Biochemist: The target is a glyoxalase family protein from Dikarya, and the binder is a nanobody.

Target sequence: MPLITGIAHVNLTVPPGTLEQAASFYEGTLGLTRAPVPALQKDSLAWFDITPGEQQIHVSTNCSTKNDPKASRHPCFKLESPEKLAELREKIWAHFEKKDEASPSEADKPGAENSGAKGVEYPTRFFARDYAGNRLEFSL

Starting design: QLQLVESGGGLVQAGGSMRLSCAASGSIIDYEMGWHRQAPGKQRELVAAIHGDRTLYDDSVKGRFTISRDNTKNTVYLQMNSLKVEDTAVYYCARFDTTLPPKIYWGQGTQVTVSS

Co-folded model of the target and the binder:
């Protein structure tokens, strides 16, 4: 029986004062559910459920680190069907085109090649970067 | 099974003072503890929180209420001064656990009624 049983969360860093921008993207566009955080940390944390009771995205405003907009490290979100993957890609692209403060800084255009490595061994997938430069993958 | 038991509520005249206590059946030392209140017909809202040396207060109570704790007694307090009729509510003690999913443990509540 393995000792590690899963990933509880992945933490992503965003600029101070931008947690509502994070919610606009992660809750509003990606459809994740915002979860409670400790009251004393409400101005520095936002937590989002991916699967209720299982995994979360944690967003923190610790300004001691700065995201490299070219960094390749990223979480990969799993989608259950090609139809839902395409739907999400359209929603992220639409938010990219709005050019608001919460818009992703990069997004794979629907119908174009994705911005990741190519090969038949890779699942159907696409990429984006949130407004703070965090790279994200979405895959079957 | 954590239990939180509030006490110290009751009737008080406006301008008066009251101290609420919350006795926990387990440790409070590594947790955010808080006081919330719910007035008739309103949503439950945060009044004050404490974790370690840090505290947070709702704007409506700043300067009038003080949250504190005694880790050796597993007890959290809310000192309420200069009470107003608007402070009338059921006051709940809470412990925030950062489990997955996050969980808030609630006490049964204690009534505070401020008369004019």
């Amino acid at each position: 029986m393995p000792l590690i049983t899963g990933i509880a969360h992945v933490n992503l860093t965003v600029p101070p004062g931008t947690l509502e921008q994070a919610a606009s993207f992660y809750e509003g566009t990606l459809g994740l559910t915002r979860a409670p955080v400790p009251a004393l940390q409400k101005d520095s944390l936002a937590w989002f459920d991916i699967t209720p009771g299982e995994q979360q995205i944690h967003v923190s405003t610790n300004c001691s680190t700065k995201n490299d907009p070219k960094a390749s490290r990223h979480p990969c979100f799993k989608l259950e069907s090609p139809e839902k993957l395409a739907e999400l890609r359209e929603k992220i692209w639409a938010h990219f085109e709005k050019k608001d403060e919460a818009s992703p800084s990069e997004a794979d255009k629907p119908g174009a090649e994705n911005s990741g490595a190519k090969g038949v061994e890779y699942p159907t997938r696409f990429f984006a970067r949130d407004y703070a430069g965090n790279r994200l993958e979405f895959s079957l | 099974q954590l239990q939180l038991v509030e006490s110290g509520g009751g009737l008080v005249q406006a301008g008066g003072s009251m101290r609420l206590s919350c006795a926990a059946s387990g440790s409070i030392i590594d947790y955010e503890m808080g006081w919330h209140r719910q007035a008739p017909g309103k949503q439950r809202e945060l009044v004050a929180a404490i974790h370690g040396d840090r505290t947070l207060y709702d704007d409506s109570v700043k300067g009038r209420f003080t949250i504190s704790r005694d880790n050796t007694k597993n007890t959290v307090y809310l000192q309420m001064n200069s009470l107003k009729v608007e402070d009338t509510a059921v006051y709940y003690c809470a412990r925030f656990d950062t489990t997955l999913p996050p969980k808030i443990y609630w006490g049964q509540g204690t009534q505070v009624t401020v008369s004019s």

How does the nanobody sit?

Structural biologist: It lies over a target loop, P36 to L40, and the nearby strand residue W47. In CDR1, the binder's E32 hydrogen-bonds to the target backbone at A39 and L40. Framework L46 and CDR2's A49, R54 and L56 gather around the same pair. In CDR3, F96 covers target P36, V37, P38 and W47, while T98 and P102 also meet W47. Binder L100 reaches target A8, E54 and Q56, and P101 rests on target G53.

Numbering is sequential along each chain, with no antibody scheme. Every structure and effect on binding here is a computer prediction, not a measurement. Each mutant is built on and compared with the best design so far, the template.

Biochemist: Is binding to the target preserved in the L56D+F96I mutant?

Structural biologist: No, predicted binding is greatly reduced. In the template, L56 lies against target A39 and L40, and F96 spans the loop and W47. The mutant cannot be placed reliably, perhaps because it both charges a nonpolar contact and removes a broad ring.

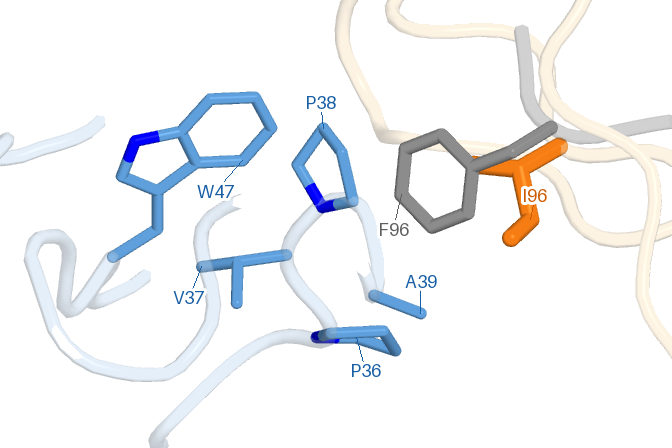
F96I beside target P36, V37, P38, A39 and W47, with the old side chain gray, the new one orange and target residues blue. Throughout, dashed lines are the polar contacts of just the one model drawn; the text counts only contacts that most of the models share.

Biochemist: Would L56F+F96S strengthen how the binder grips the target?

Structural biologist: No, the modelled grip is far weaker, with no dependable placement. Binder position 56 stays hydrophobic, though bulkier, while serine is probably too small and polar to cover the surface under F96.

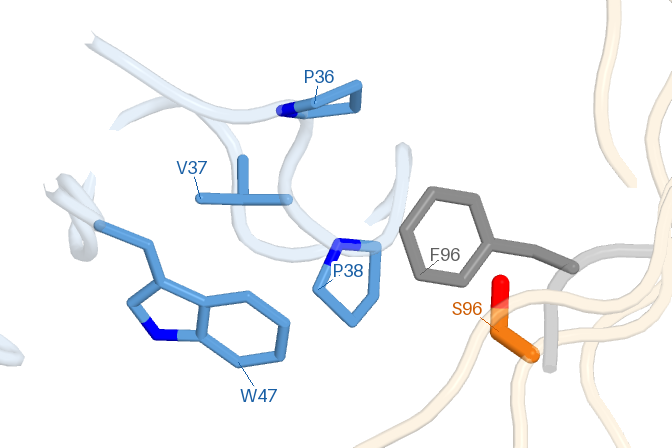
F96S with target P36, V37, P38 and W47.

Biochemist: After L56E+F96I, how well does this binder bind?

Structural biologist: Probably far less well, and the prediction settles on no clear arrangement. Glutamate is longer than aspartate but would still bring charge to target A39 and L40, and the binder's ring is again missing.

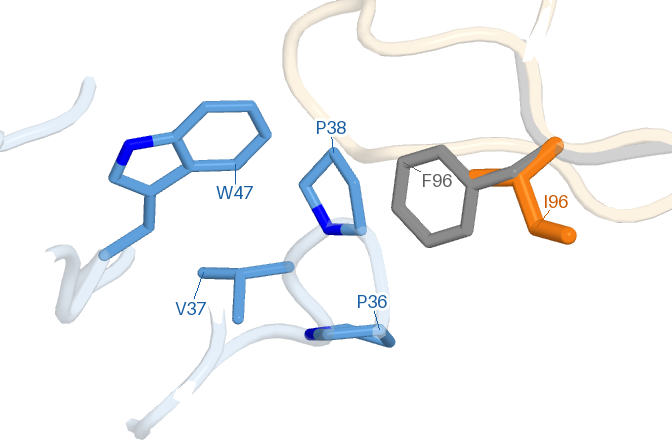
F96I laid onto the template's pose, with target P36, V37, P38 and W47.

Biochemist: Is binding preserved with E32F+R54Y+L100F+P101A?

Structural biologist: No, it is predicted to fall sharply, leaving the new contacts uncertain. Phenylalanine's side chain cannot replace E32's hydrogen bonds to the target backbone, a plausible cause, though the other swaps may contribute.

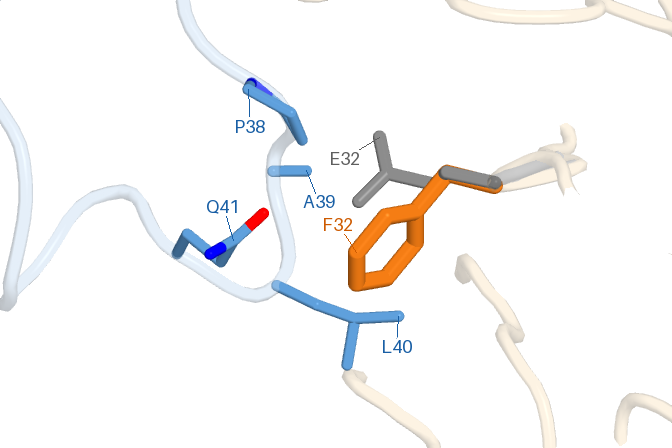
E32F overlaid on the template's pose, near target P38, A39, L40 and Q41.

Biochemist: Would I50Y+R54Y+F96L+P101A strengthen the grip?

Structural biologist: No, the computed grip weakens greatly, and no trustworthy complex emerges. Leucine keeps binder position 96 greasy but lacks a flat face, and two tyrosines might crowd target L40. These effects cannot be separated.

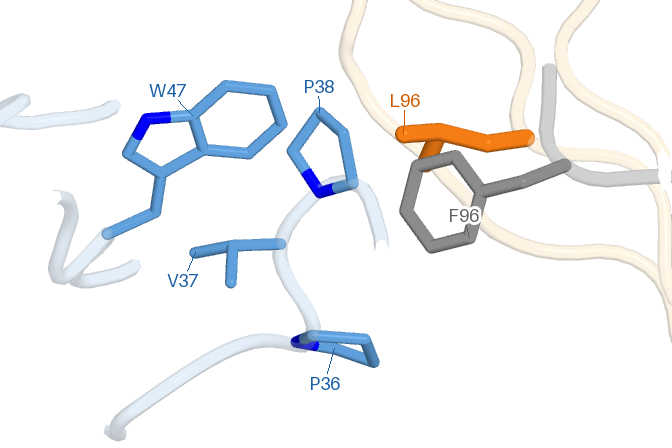
F96L against target P36, V37, P38 and W47.

Biochemist: How well does it bind after R54Q+F96Q?

Structural biologist: Much less well, by prediction. The template's R54 hydrogen-bonds to the backbone of target L40, and F96 covers a largely nonpolar patch. Glutamine may suit that patch poorly, but the mutant's placement is too uncertain to tell.

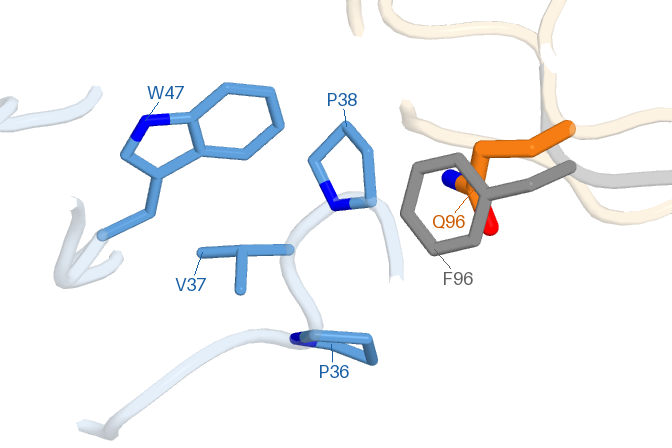
F96Q beside target P36, V37, P38 and W47.

Biochemist: Is binding preserved in the R54E+L100S mutant?

Structural biologist: Preserved and improved, in the prediction. The binder's new E54 still leans on target L40, without arginine's hydrogen bond. S100 only grazes target A8, giving up leucine's contacts with target E54 and Q56, while binder P102 picks up Q56. Shedding a greasy side chain beside polar residues may help, though the contacts don't clearly explain the gain. This becomes the template.

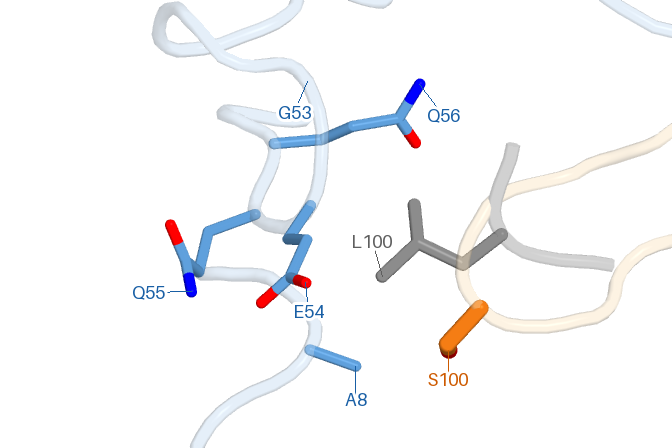
L100S with target A8, G53, E54, Q55 and Q56.

Biochemist: Would E32D+E54D+L56H+F96M tighten the binder's hold?

Structural biologist: No, the expected hold is far weaker, with no reliable pose. Aspartate keeps E32's charge but may fall short of the target backbone, and methionine replaces F96's rigid ring with a flexible chain. Any of the four swaps could contribute.

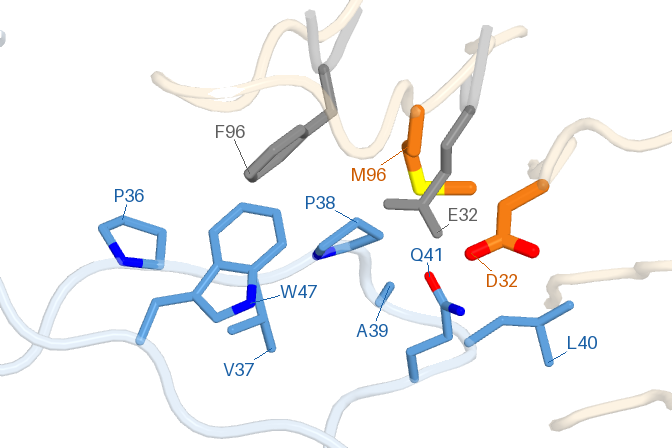
F96M and E32D with target P36, V37, P38, A39, L40, Q41 and W47.

Biochemist: After H51I+G52D+E54Q+F96Q, how well does it bind?

Structural biologist: Probably far worse, and the model cannot seat it convincingly. In the template, H51 merely brushes target L40 and G52 has no consistent target contact. Losing F96's broad packing is the likelier cause, though replacing glycine could also distort CDR2.

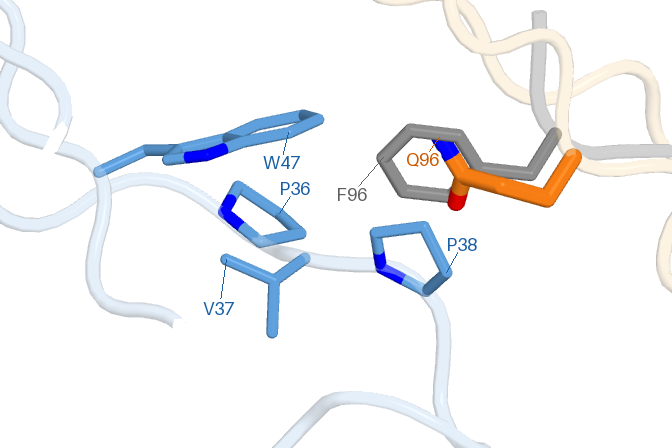
F96Q near target P36, V37, P38 and W47.

Biochemist: Does H51L+F96Q+P102R+I104L preserve binding?

Structural biologist: No, predicted binding is greatly reduced, although here the contacts can be read. Binder Q96 still meets target P36, V37 and P38 but loses W47. R102 keeps target W47 and trades Q56 for H58, while L51 and L104 touch what their predecessors did. This suggests that contact between the F96 and W47 rings matters, though losing proline's rigidity could also hurt.

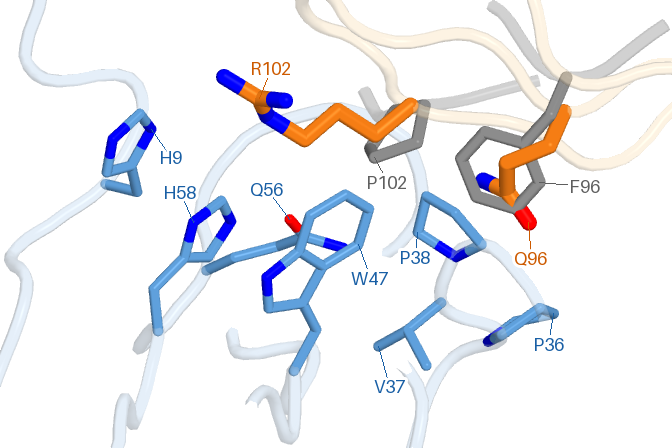
F96Q and P102R with target H9, P36, V37, P38, W47, Q56 and H58.

Biochemist: Would I50N+H51E+T98R+I104L strengthen the grip?

Structural biologist: Yes, it is predicted to strengthen binding. The template's T98 only skims target P38 and W47, whereas the longer R98 lies against P38 and hydrogen-bonds to target Q41. Binder positions 50 and 51 still hardly reach target L40, position 104 stays on target P36, and L56 loses target A39. Arginine is the likeliest contributor, but its effect isn't isolated. All four swaps enter the template.

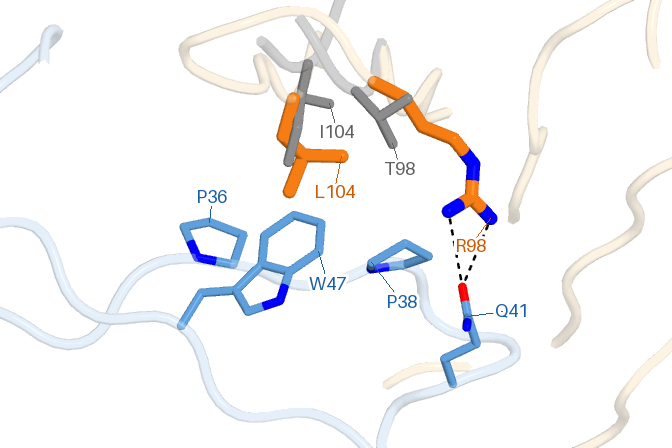
T98R and I104L with target P36, P38, Q41 and W47.

Biochemist: How well does it bind after E51L+E54L+F96Q+R98I?

Structural biologist: Far less well, the model suggests, with no credible placement. Isoleucine cannot make R98's hydrogen bond to target Q41, and F96's ring is gone. Extra leucines near target L40 apparently don't compensate.

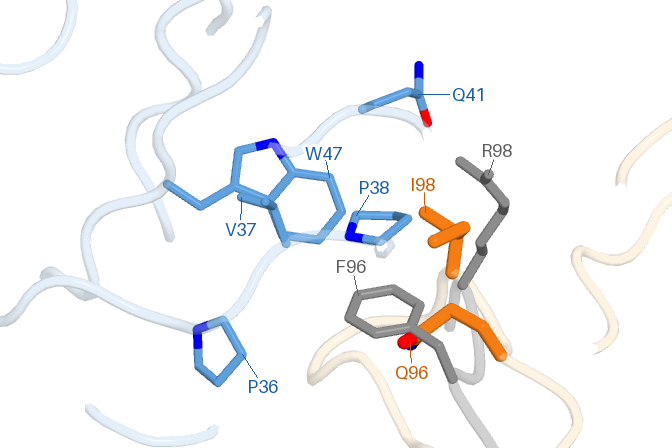
F96Q and R98I beside target P36, V37, P38, Q41 and W47.

Biochemist: Is binding preserved in the R98Q+L104I mutant?

Structural biologist: No, computed binding is reduced. Q98 keeps contact with target P38 but loses the hydrogen bond to Q41, while I104 meets target P36 as leucine did. That supports a role for arginine's reach, although the swap at 104 may also count.

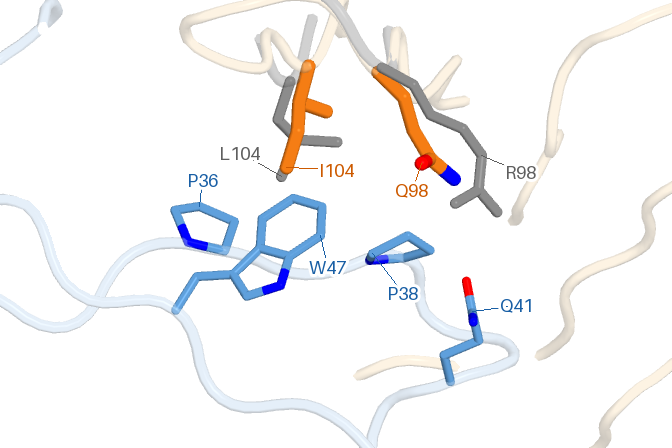
R98Q and L104I with target P36, P38, Q41 and W47.

Biochemist: Would S100T+P101A firm up the grip?

Structural biologist: No, it weakens the predicted grip. T100 makes fuller contact with target A8 than serine did, and A101 stays on target G53, so the contacts don't explain the loss. Perhaps proline helps hold CDR3 in shape.

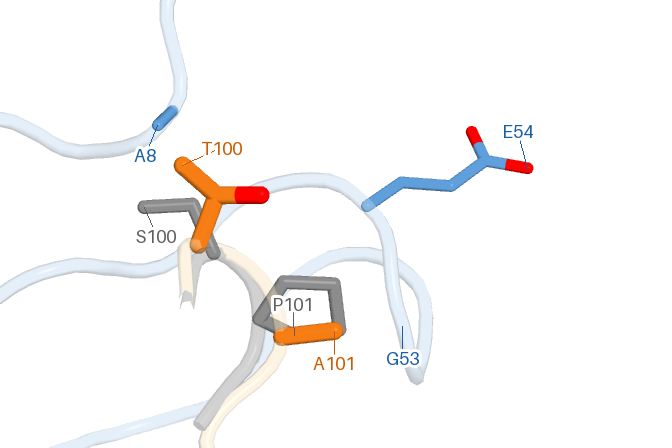
P101A and S100T with target A8, G53 and E54.

Biochemist: After N50I+E54Q+F96Q+R98I, how well does it bind?

Structural biologist: Probably much less well, and its modelled position is unresolved. Restoring the binder's original I50 comes with losing both F96's ring and R98's hydrogen-bonding tip, which likely loosens the hold around target P38.

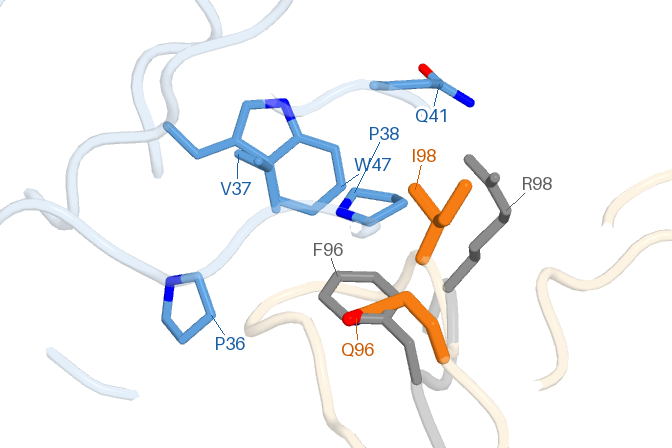
F96Q and R98I near target P36, V37, P38, Q41 and W47.

Biochemist: Is binding preserved with A49K+T55V+L56M+P102Y?

Structural biologist: No, it is expected to drop steeply, and no secure pose appears even with F96 intact. Lysine would add bulk and charge near target A39 and L40, while tyrosine replaces a compact proline against target W47 and Q56. Crowding at either site is plausible.

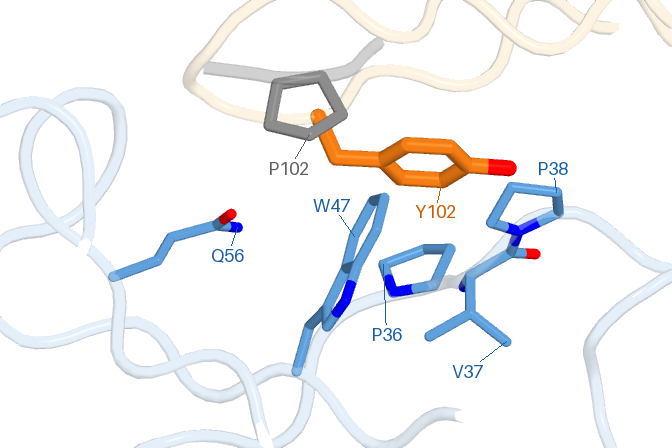
P102Y laid onto the template's pose, with target P36, V37, P38, W47 and Q56.

Biochemist: Would T55L+F96I strengthen the hold?

Structural biologist: No, the predicted hold is far weaker, and the new contacts are uncertain. Binder T55 scarcely meets target L40, so suspicion falls on position 96, where branched isoleucine probably cannot match a flat ring.

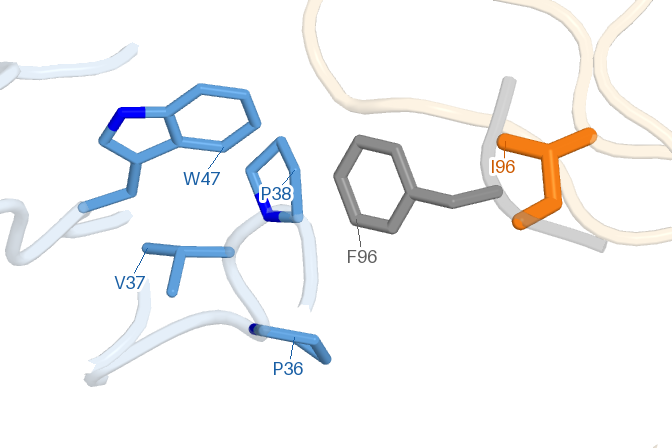
F96I with target P36, V37, P38 and W47.

Biochemist: After E32V+E54V, how well does this binder bind?

Structural biologist: Far less well, by prediction, with no well-defined complex. Both binder glutamates touch target L40 in the template, but only E32 hydrogen-bonds to the loop's backbone. Valine's side chain cannot do that, making E32 the likelier loss.

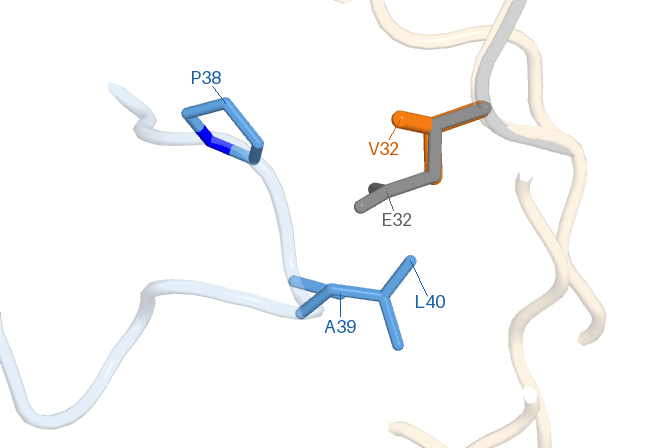
E32V overlaid on the template's pose, beside target P38, A39 and L40.

Biochemist: Which design comes out best overall?

Structural biologist: The one carrying I50N+H51E+R54E+T98R+L100S+I104L. It is predicted to bind far better than the start, with moderate confidence in its interface.

Final design: QLQLVESGGGLVQAGGSMRLSCAASGSIIDYEMGWHRQAPGKQRELVAANEGDETLYDDSVKGRFTISRDNTKNTVYLQMNSLKVEDTAVYYCARFDRTSPPKLYWGQGTQVTVSS

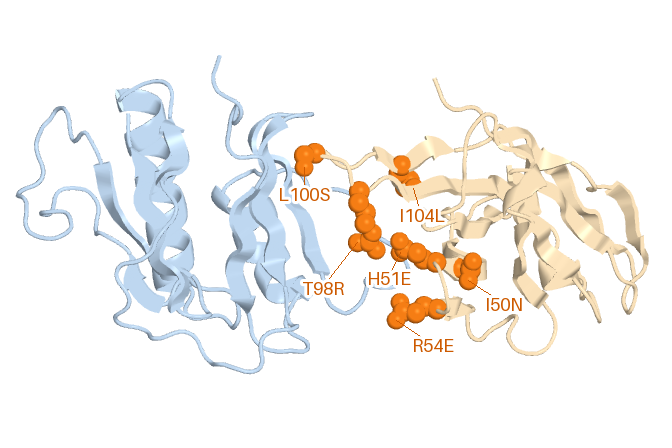
The whole final complex, with the target pale blue, the binder pale orange and side chains that differ from the start as orange spheres.

Biochemist: So what does this target want from a binder?

Structural biologist: The predictions favor nonpolar packing on its P36 to Q41 loop and W47, secured by hydrogen bonds. On the binder, that means phenylalanine at 96 spanning the loop and W47, glutamate at 32 reaching the backbone of A39 and L40, and arginine at 98 reaching Q41. Around these, binder leucines 46, 56 and 104 cover target A39, L40 and P36 respectively, and prolines 101 and 102 sit against target G53, W47 and Q56. Glutamate at binder position 54 and a small serine at 100 are favored as a pair.

The predictions argue against aliphatic or polar replacements for F96, a shorter or nonpolar residue in place of E32, and giving up R98's reach. Mutants replacing L56 or either proline also fare worse. Since every mutant combines swaps, each single-position preference remains an inference, best supported for F96.